Client: The site I'm interested in has a tryptophan on a loop, near a histidine and several arginines. It belongs to SixA, a bacterial phosphohistidine phosphatase.

Target: MRELYLLRHAKSSWDDPALADHDRPLSGRGERAAPLMGRYMAEQGLFPDHVLVSPARRTRRTWKLLASELGQGYSEAEFHDDIYNASADRLLTLLRQVPDDVARVLLVGHNPGLEDLASSLADEDSDADAAARMREKYPTAALACFEVQEQWSALDHGTACLTRFVVPRALEMDAE

Starting 65-residue minibinder: SFEDYKKRIMDDPDALETLLRQAVEDGNRELIREIRDYLRSGEGGEEIAAMYAVLREQYPELLEQ

Folding the sequences together gives this model.
Amino acid sequence: MRELYLLRHAKSSWDDPALADHDRPLSGRGERAAPLMGRYMAEQGLFPDHVLVSPARRTRRTWKLLASELGQGYSEAEFHDDIYNASADRLLTLLRQVPDDVARVLLVGHNPGLEDLASSLADEDSDADAAARMREKYPTAALACFEVQEQWSALDHGTACLTRFVVPRALEMDAE
Amino acid sequence: SFEDYKKRIMDDPDALETLLRQAVEDGNRELIREIRDYLRSGEGGEEIAAMYAVLREQYPELLEQ
């Protein structure tokens, strides 16, 4: 059984107009949401074996905060330029190159490509409530979890089962 | 269509900026125009306005179509 975790970077800041897009930091809200999502993943046993991260500051920082909660090192991720602001097709091409013996992949990327990919992958057996919520909105720091039945090279439209769609707002409410 | 995206990204500056960059890369003149008109309309929230200000200062070429 293979699993795919698609995480959108946490909320970024537009406060400093002098920064290049690649260098924009997380907002205060984003700094709080990323570790919350990491704690959720740890509590649910969602520990990736293979981590693919866009090299943008906002995606790197999201991973750093997540990794700390998972008990993983920052340098365990592979940073791929191809993920930076990538289309769904580019993301799919990258995922198809993952070695077949990898069991659990985390990808940290950007919308709209990430949400387009997630929506395309979900099969008819996907959790109906999760799929509906995912297609309605894929906010920053949201996590989509898929079961991938076949080889990574066979990943395509409708070939993965969406089992969870988790947003940081829902976890904030549960922590109360 | 942009109207479908607009509903999902109305207050999502990261996604909107990425969509604009992709549209420019693809040469999708209609989508570029629709996004530019939305940004100019003032219909977005504070974060959309902040992103638009950054684009005007740092990346005016994304707005020239």

Consultant: Every structure and outcome here is a computer prediction, with no binding measurements behind it.

Client: What do the binder substitutions D14H, M51F and Q58T do?

Consultant: They rank far below the start, with no reliable pose. The binder's Asp14, on helix 2, pairs with target Arg24 and Arg58, and histidine probably cannot replace that charge. But helix 4 changes too, where Met51 meets target Trp14 and Gln58 meets target Pro17, so the blame is unclear.

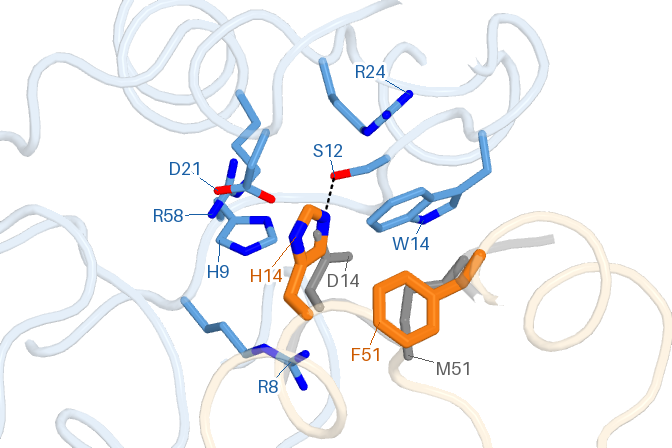
D14H and M51F near target Trp14, Arg24 and Arg58, with old side chains gray, new ones orange and target residues blue. Only one of the repeated predictions is pictured each time, with dashes for its possible hydrogen bonds; the text counts only contacts that most of the models share.

Client: And L19M, E57K and Q58Y?

Consultant: That variant ranks lower, and its placement is uncertain. Originally, binder Leu19 rests on target Pro112, Glu57 grazes target Pro17, and Gln58 hydrogen-bonds to that proline's backbone. Tyrosine may be too bulky to keep the bond.

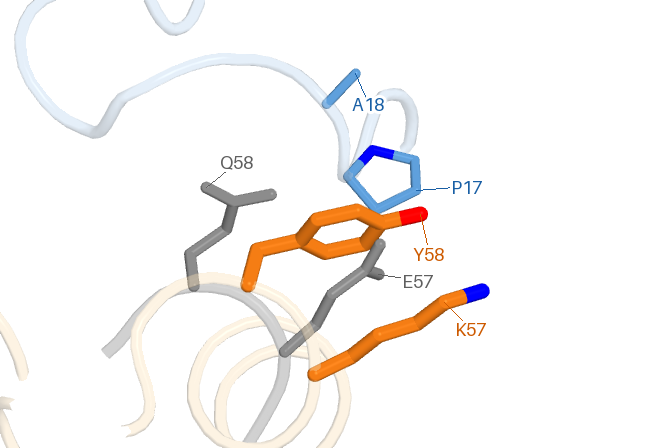
Q58Y and E57K beside target Pro17 and Ala18.

Client: What about Y5I, R21L and E25D?

Consultant: A large predicted loss, again without a dependable pose. Binder Tyr5, on helix 1, covers target Pro112 and bonds to Asp116; on helix 2, Arg21 brushes target Asp21 and Glu25 pairs with target Arg90. The shorter replacements may fall short of these partners.

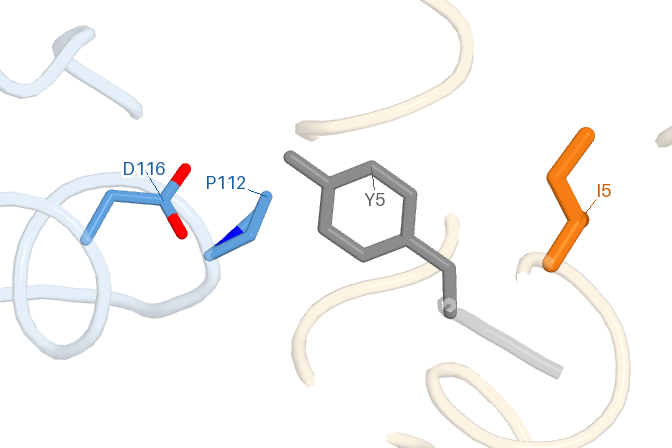
Y5I, overlaid on the earlier pose, near target Pro112 and Asp116.

Client: How does P13A fare?

Consultant: It ranks higher and becomes the running best. Alanine lies against target Trp14 as proline did, and binder Glu47 now reaches that ring too. The smaller residue may let the start of helix 2 settle more comfortably.

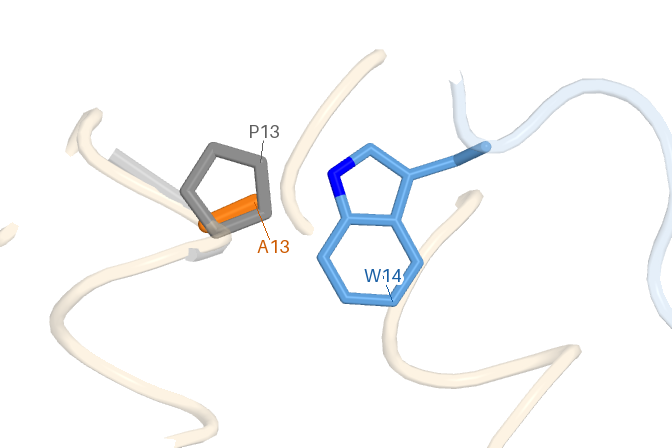
P13A against target Trp14.

Client: What happens with D14W and T18Q?

Consultant: They score far below the running best, with no trustworthy pose. Tryptophan puts a big neutral ring where an acid met the target's arginines. Glutamine may crowd the spot where binder Thr18 bonds to target Asn85 and nestles against Asn111 and Pro112. Either could be responsible.

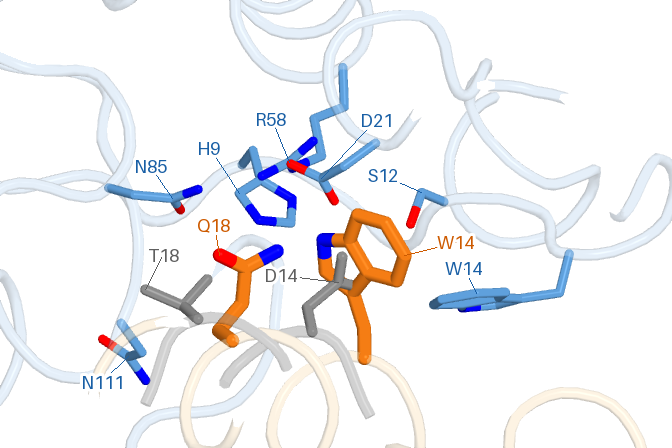
D14W and T18Q near target His9, Arg58, Asn85 and Asn111.

Client: And Q22I with A50K?

Consultant: A predicted gain, and both carry forward. On helix 2, isoleucine trades glutamine's bond to the target's Asn85 backbone for light contact with that loop. On helix 4, where alanine only skimmed target Trp14, lysine forms a salt bridge with target Asp15. That pairing may help, though it isn't isolated.

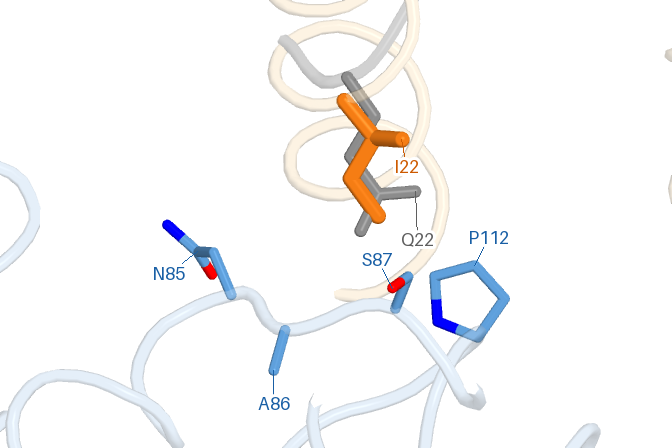
Q22I beside target Asn85, Ala86 and Ser87.

Client: How about R21M and Q58E?

Consultant: The pair underperforms heavily in silico, and no pose is convincing. Methionine removes a positive charge beside target Asp21. Glutamate cannot donate the hydrogen bonds that binder Gln58 presumably offers the backbone of target Pro17 and Ala18.

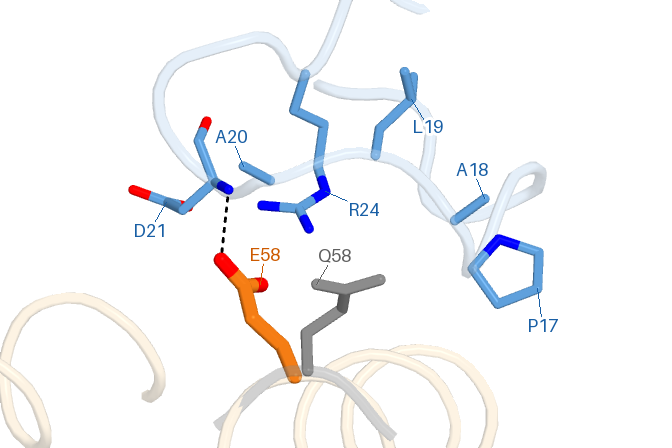
Q58E along the target loop from Pro17 to Asp21.

Client: What of I9H, E25R and V54A?

Consultant: They rank about level, so none is kept. In the loop after helix 1, histidine bonds to target Glu115, where isoleucine had no lasting partner. Arginine exchanges the salt bridge with target Arg90 for a bond to the Asn85 backbone, leaving like charges close. Alanine, on helix 4, keeps valine's contacts with target Trp14 and Pro17. Binder Tyr5 loses its hydrogen bond, and these effects may cancel.

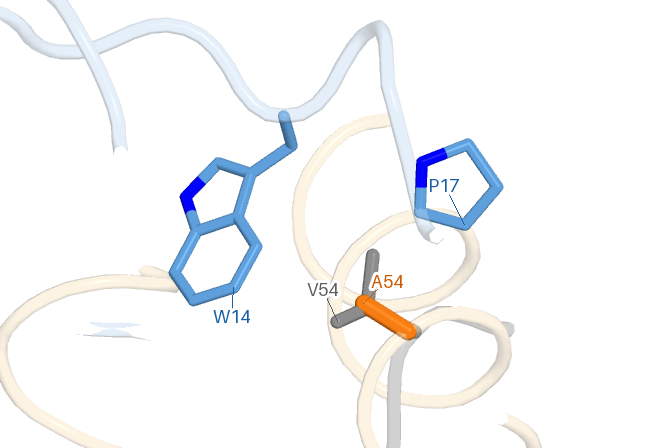
V54A facing target Trp14 and Pro17.

Client: And Y5F with I9H and V54A?

Consultant: This design outperforms the running best in silico and replaces it. Phenylalanine still covers target Pro112 without the hydroxyl that bonded to Asp116, while the histidine and alanine behave much as before. The difference from the previous round lies in adding Y5F, keeping binder Glu25, or both.

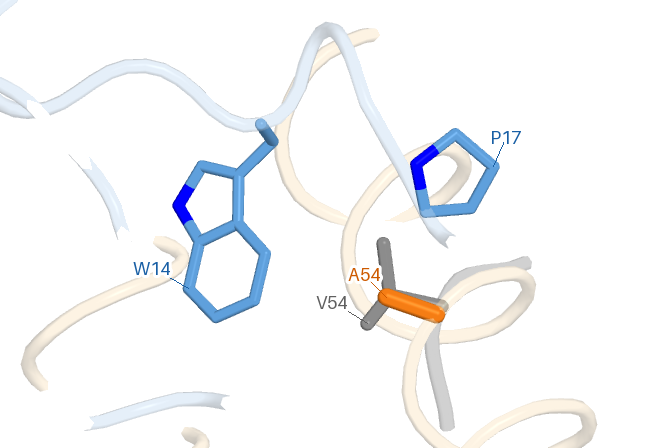
V54A beside target Trp14 and Pro17.

Client: What do M51W and Y59H do?

Consultant: They rank much lower. Tryptophan still touches target Trp14, but binder Glu17 and Ala54 lose hold of it, suggesting crowding. In the loop after helix 4, histidine gives up Tyr59's contacts with target Ala20 and Asp21, including a backbone hydrogen bond.

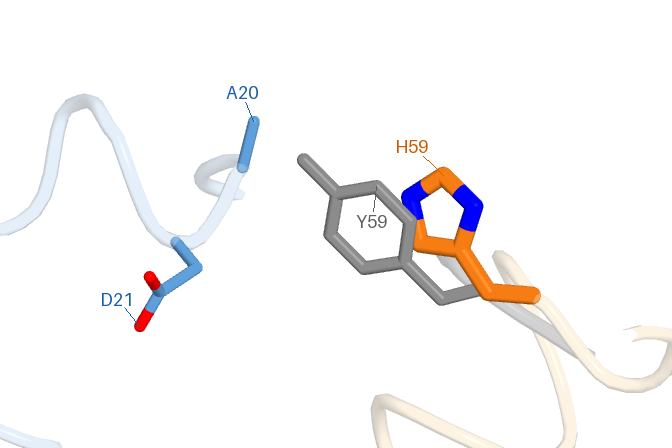
Y59H near target Ala20 and Asp21.

Client: And T18F with Q58I?

Consultant: A steep predicted loss, with the pose left unresolved. Phenylalanine is probably too large for threonine's niche among target Asn85, Asn111 and Pro112, and isoleucine's side chain cannot bond to the target's Ala18 backbone.

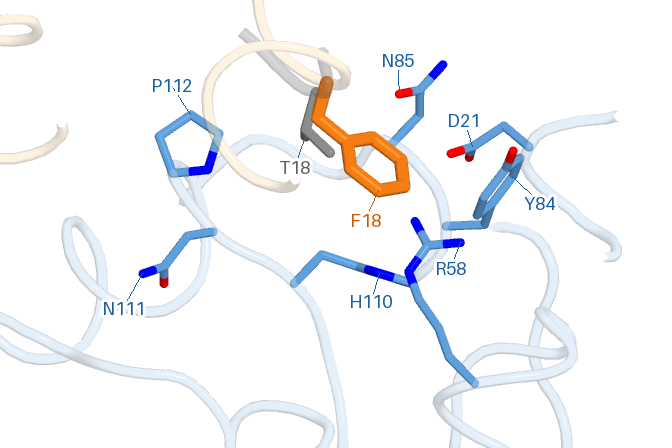
T18F among target Asn85, His110, Asn111 and Pro112.

Client: What about R21M alone?

Consultant: It is predicted to bind far more weakly. Arginine lay against target Asp21; methionine merely grazes target Asn85, and binder Tyr59 loses its backbone bond to Asp21. The arginine probably complements that acid and steadies the neighboring contacts.

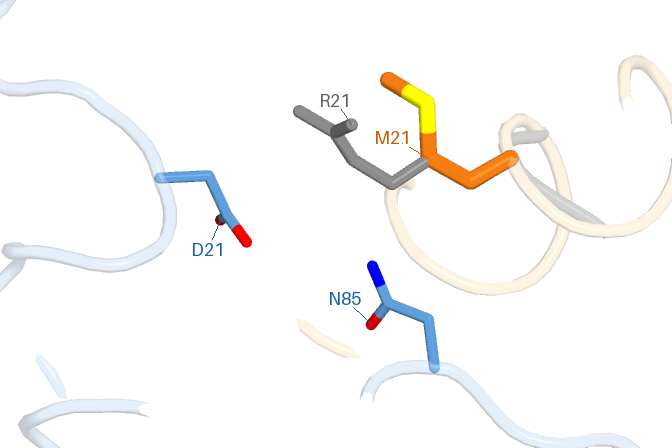
R21M between target Asp21 and Asn85.

Client: How do E17N, E25R and D26E fare?

Consultant: They score above the running best, and all carry forward on helix 2. Glu17 paired with target Arg24 but sat close to the like-charged Asp21. Asparagine gives up that salt bridge, bonds to Asp21 and stays on target Trp14. Arg25 again bonds to the target's Asn85 backbone, and Glu26 just reaches target Ser87, which aspartate did not. Relieved repulsion is a plausible explanation, but no substitution is isolated.

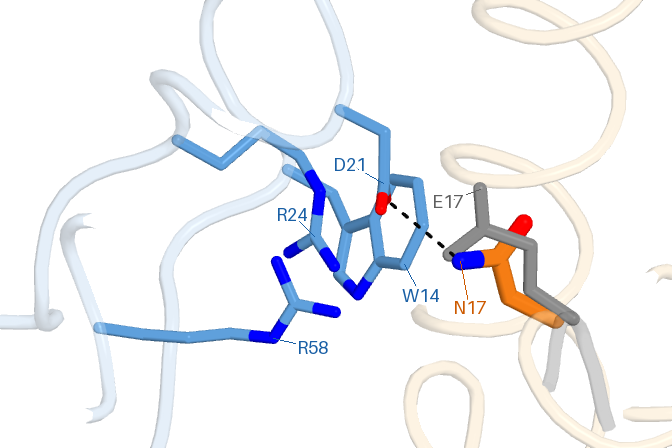
E17N among target Trp14, Asp21, Arg24 and Arg58.

Client: And D12Y?

Consultant: It ranks far lower. Aspartate, in the loop before helix 2, forms a salt bridge with target Arg8; tyrosine finds no stable partner. Binder Asp14 also slips from target His9 and Ser12, so Asp12 probably helps position it.

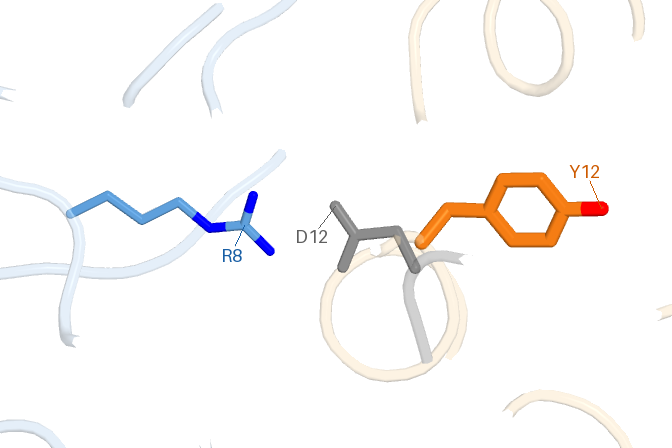
D12Y near target Arg8.

Client: What does R8E do?

Consultant: It underperforms in silico. The binder's own Arg8, on helix 1, pairs with target Glu115. Glutamate loses that contact and is probably repelled by this acidic patch.

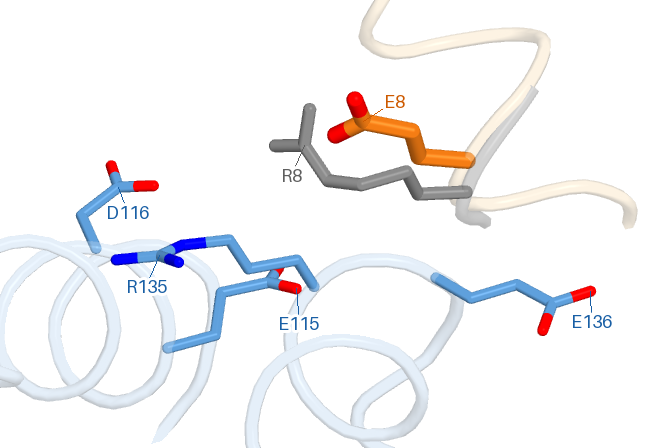
R8E near target Glu115, Asp116, Arg135 and Glu136.

Client: How about F5T, H9Q and I22L?

Consultant: They score below the running best. Threonine loses phenylalanine's contact with target Pro112, and glutamine loses histidine's bond to target Glu115. Leucine shifts from target Asn85 toward Ala86, Ser87 and Pro112, apparently without making up the difference.

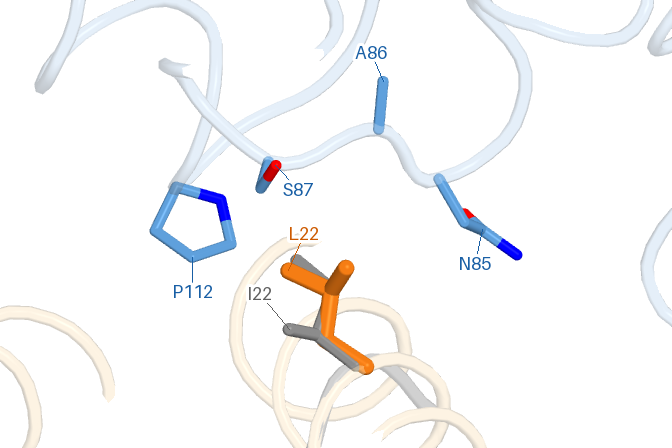
I22L beside target Asn85, Ala86, Ser87 and Pro112.

Client: And L19Q, E26A and M51A?

Consultant: A predicted loss. Glutamine still touches target Pro112 and Ala51 still touches target Trp14, while Ala26 drops a faint contact with target Ser87. The contacts explain little, though both rings may prefer more nonpolar cover.

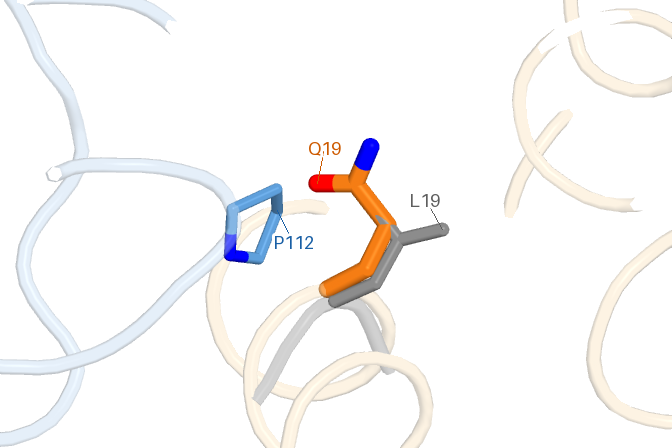
L19Q against target Pro112.

Client: Which design comes out on top?

Consultant: The one completed by E17N, E25R and D26E, which also carries Y5F, I9H, P13A, Q22I, A50K and V54A. It ranks far above the start, and its interface is predicted with confidence.

Final design: SFEDFKKRHMDDADALNTLLRIAVREGNRELIREIRDYLRSGEGGEEIAKMYAALREQYPELLEQ

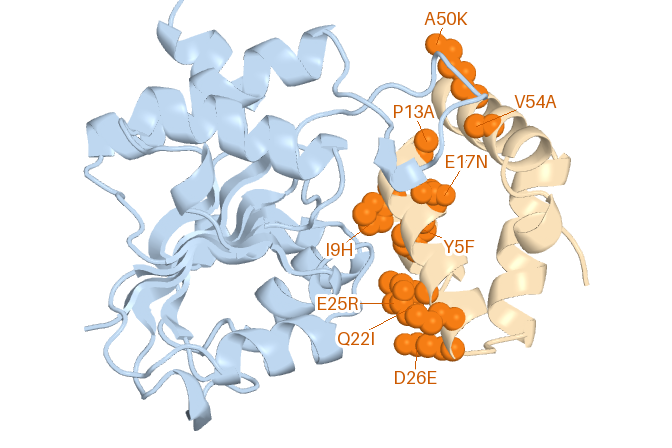
The final complex, with the target pale blue, the binder pale orange and side chains that differ from the start as orange spheres.

Client: So what does this target want from a binder?

Consultant: The predictions favor acids at binder positions 12 and 14, facing the target's Arg8, Arg24 and Arg58, and arginines at 8 and 21, facing its Glu115 and Asp21. Single substitutions support Arg8, Asp12 and Arg21 in the binder, along with Ala13; the other preferences are inferred from combinations.

Around target Trp14, the favored binder has small residues at 13 and 54, methionine at 51, and lysine at 50 reaching target Asp15. An aromatic at 5 and leucine at 19 cover target Pro112. Binder His9, Asn17, Thr18, Gln58 and Tyr59 supply hydrogen bonds to target Glu115, Asp21, Asn85 and the loop backbone.

The predictions argue against removing or reversing the charges at 8, 12, 14 and 21, putting bulky rings at 14, 18 or 51, and giving up the backbone bonds at 58 and 59.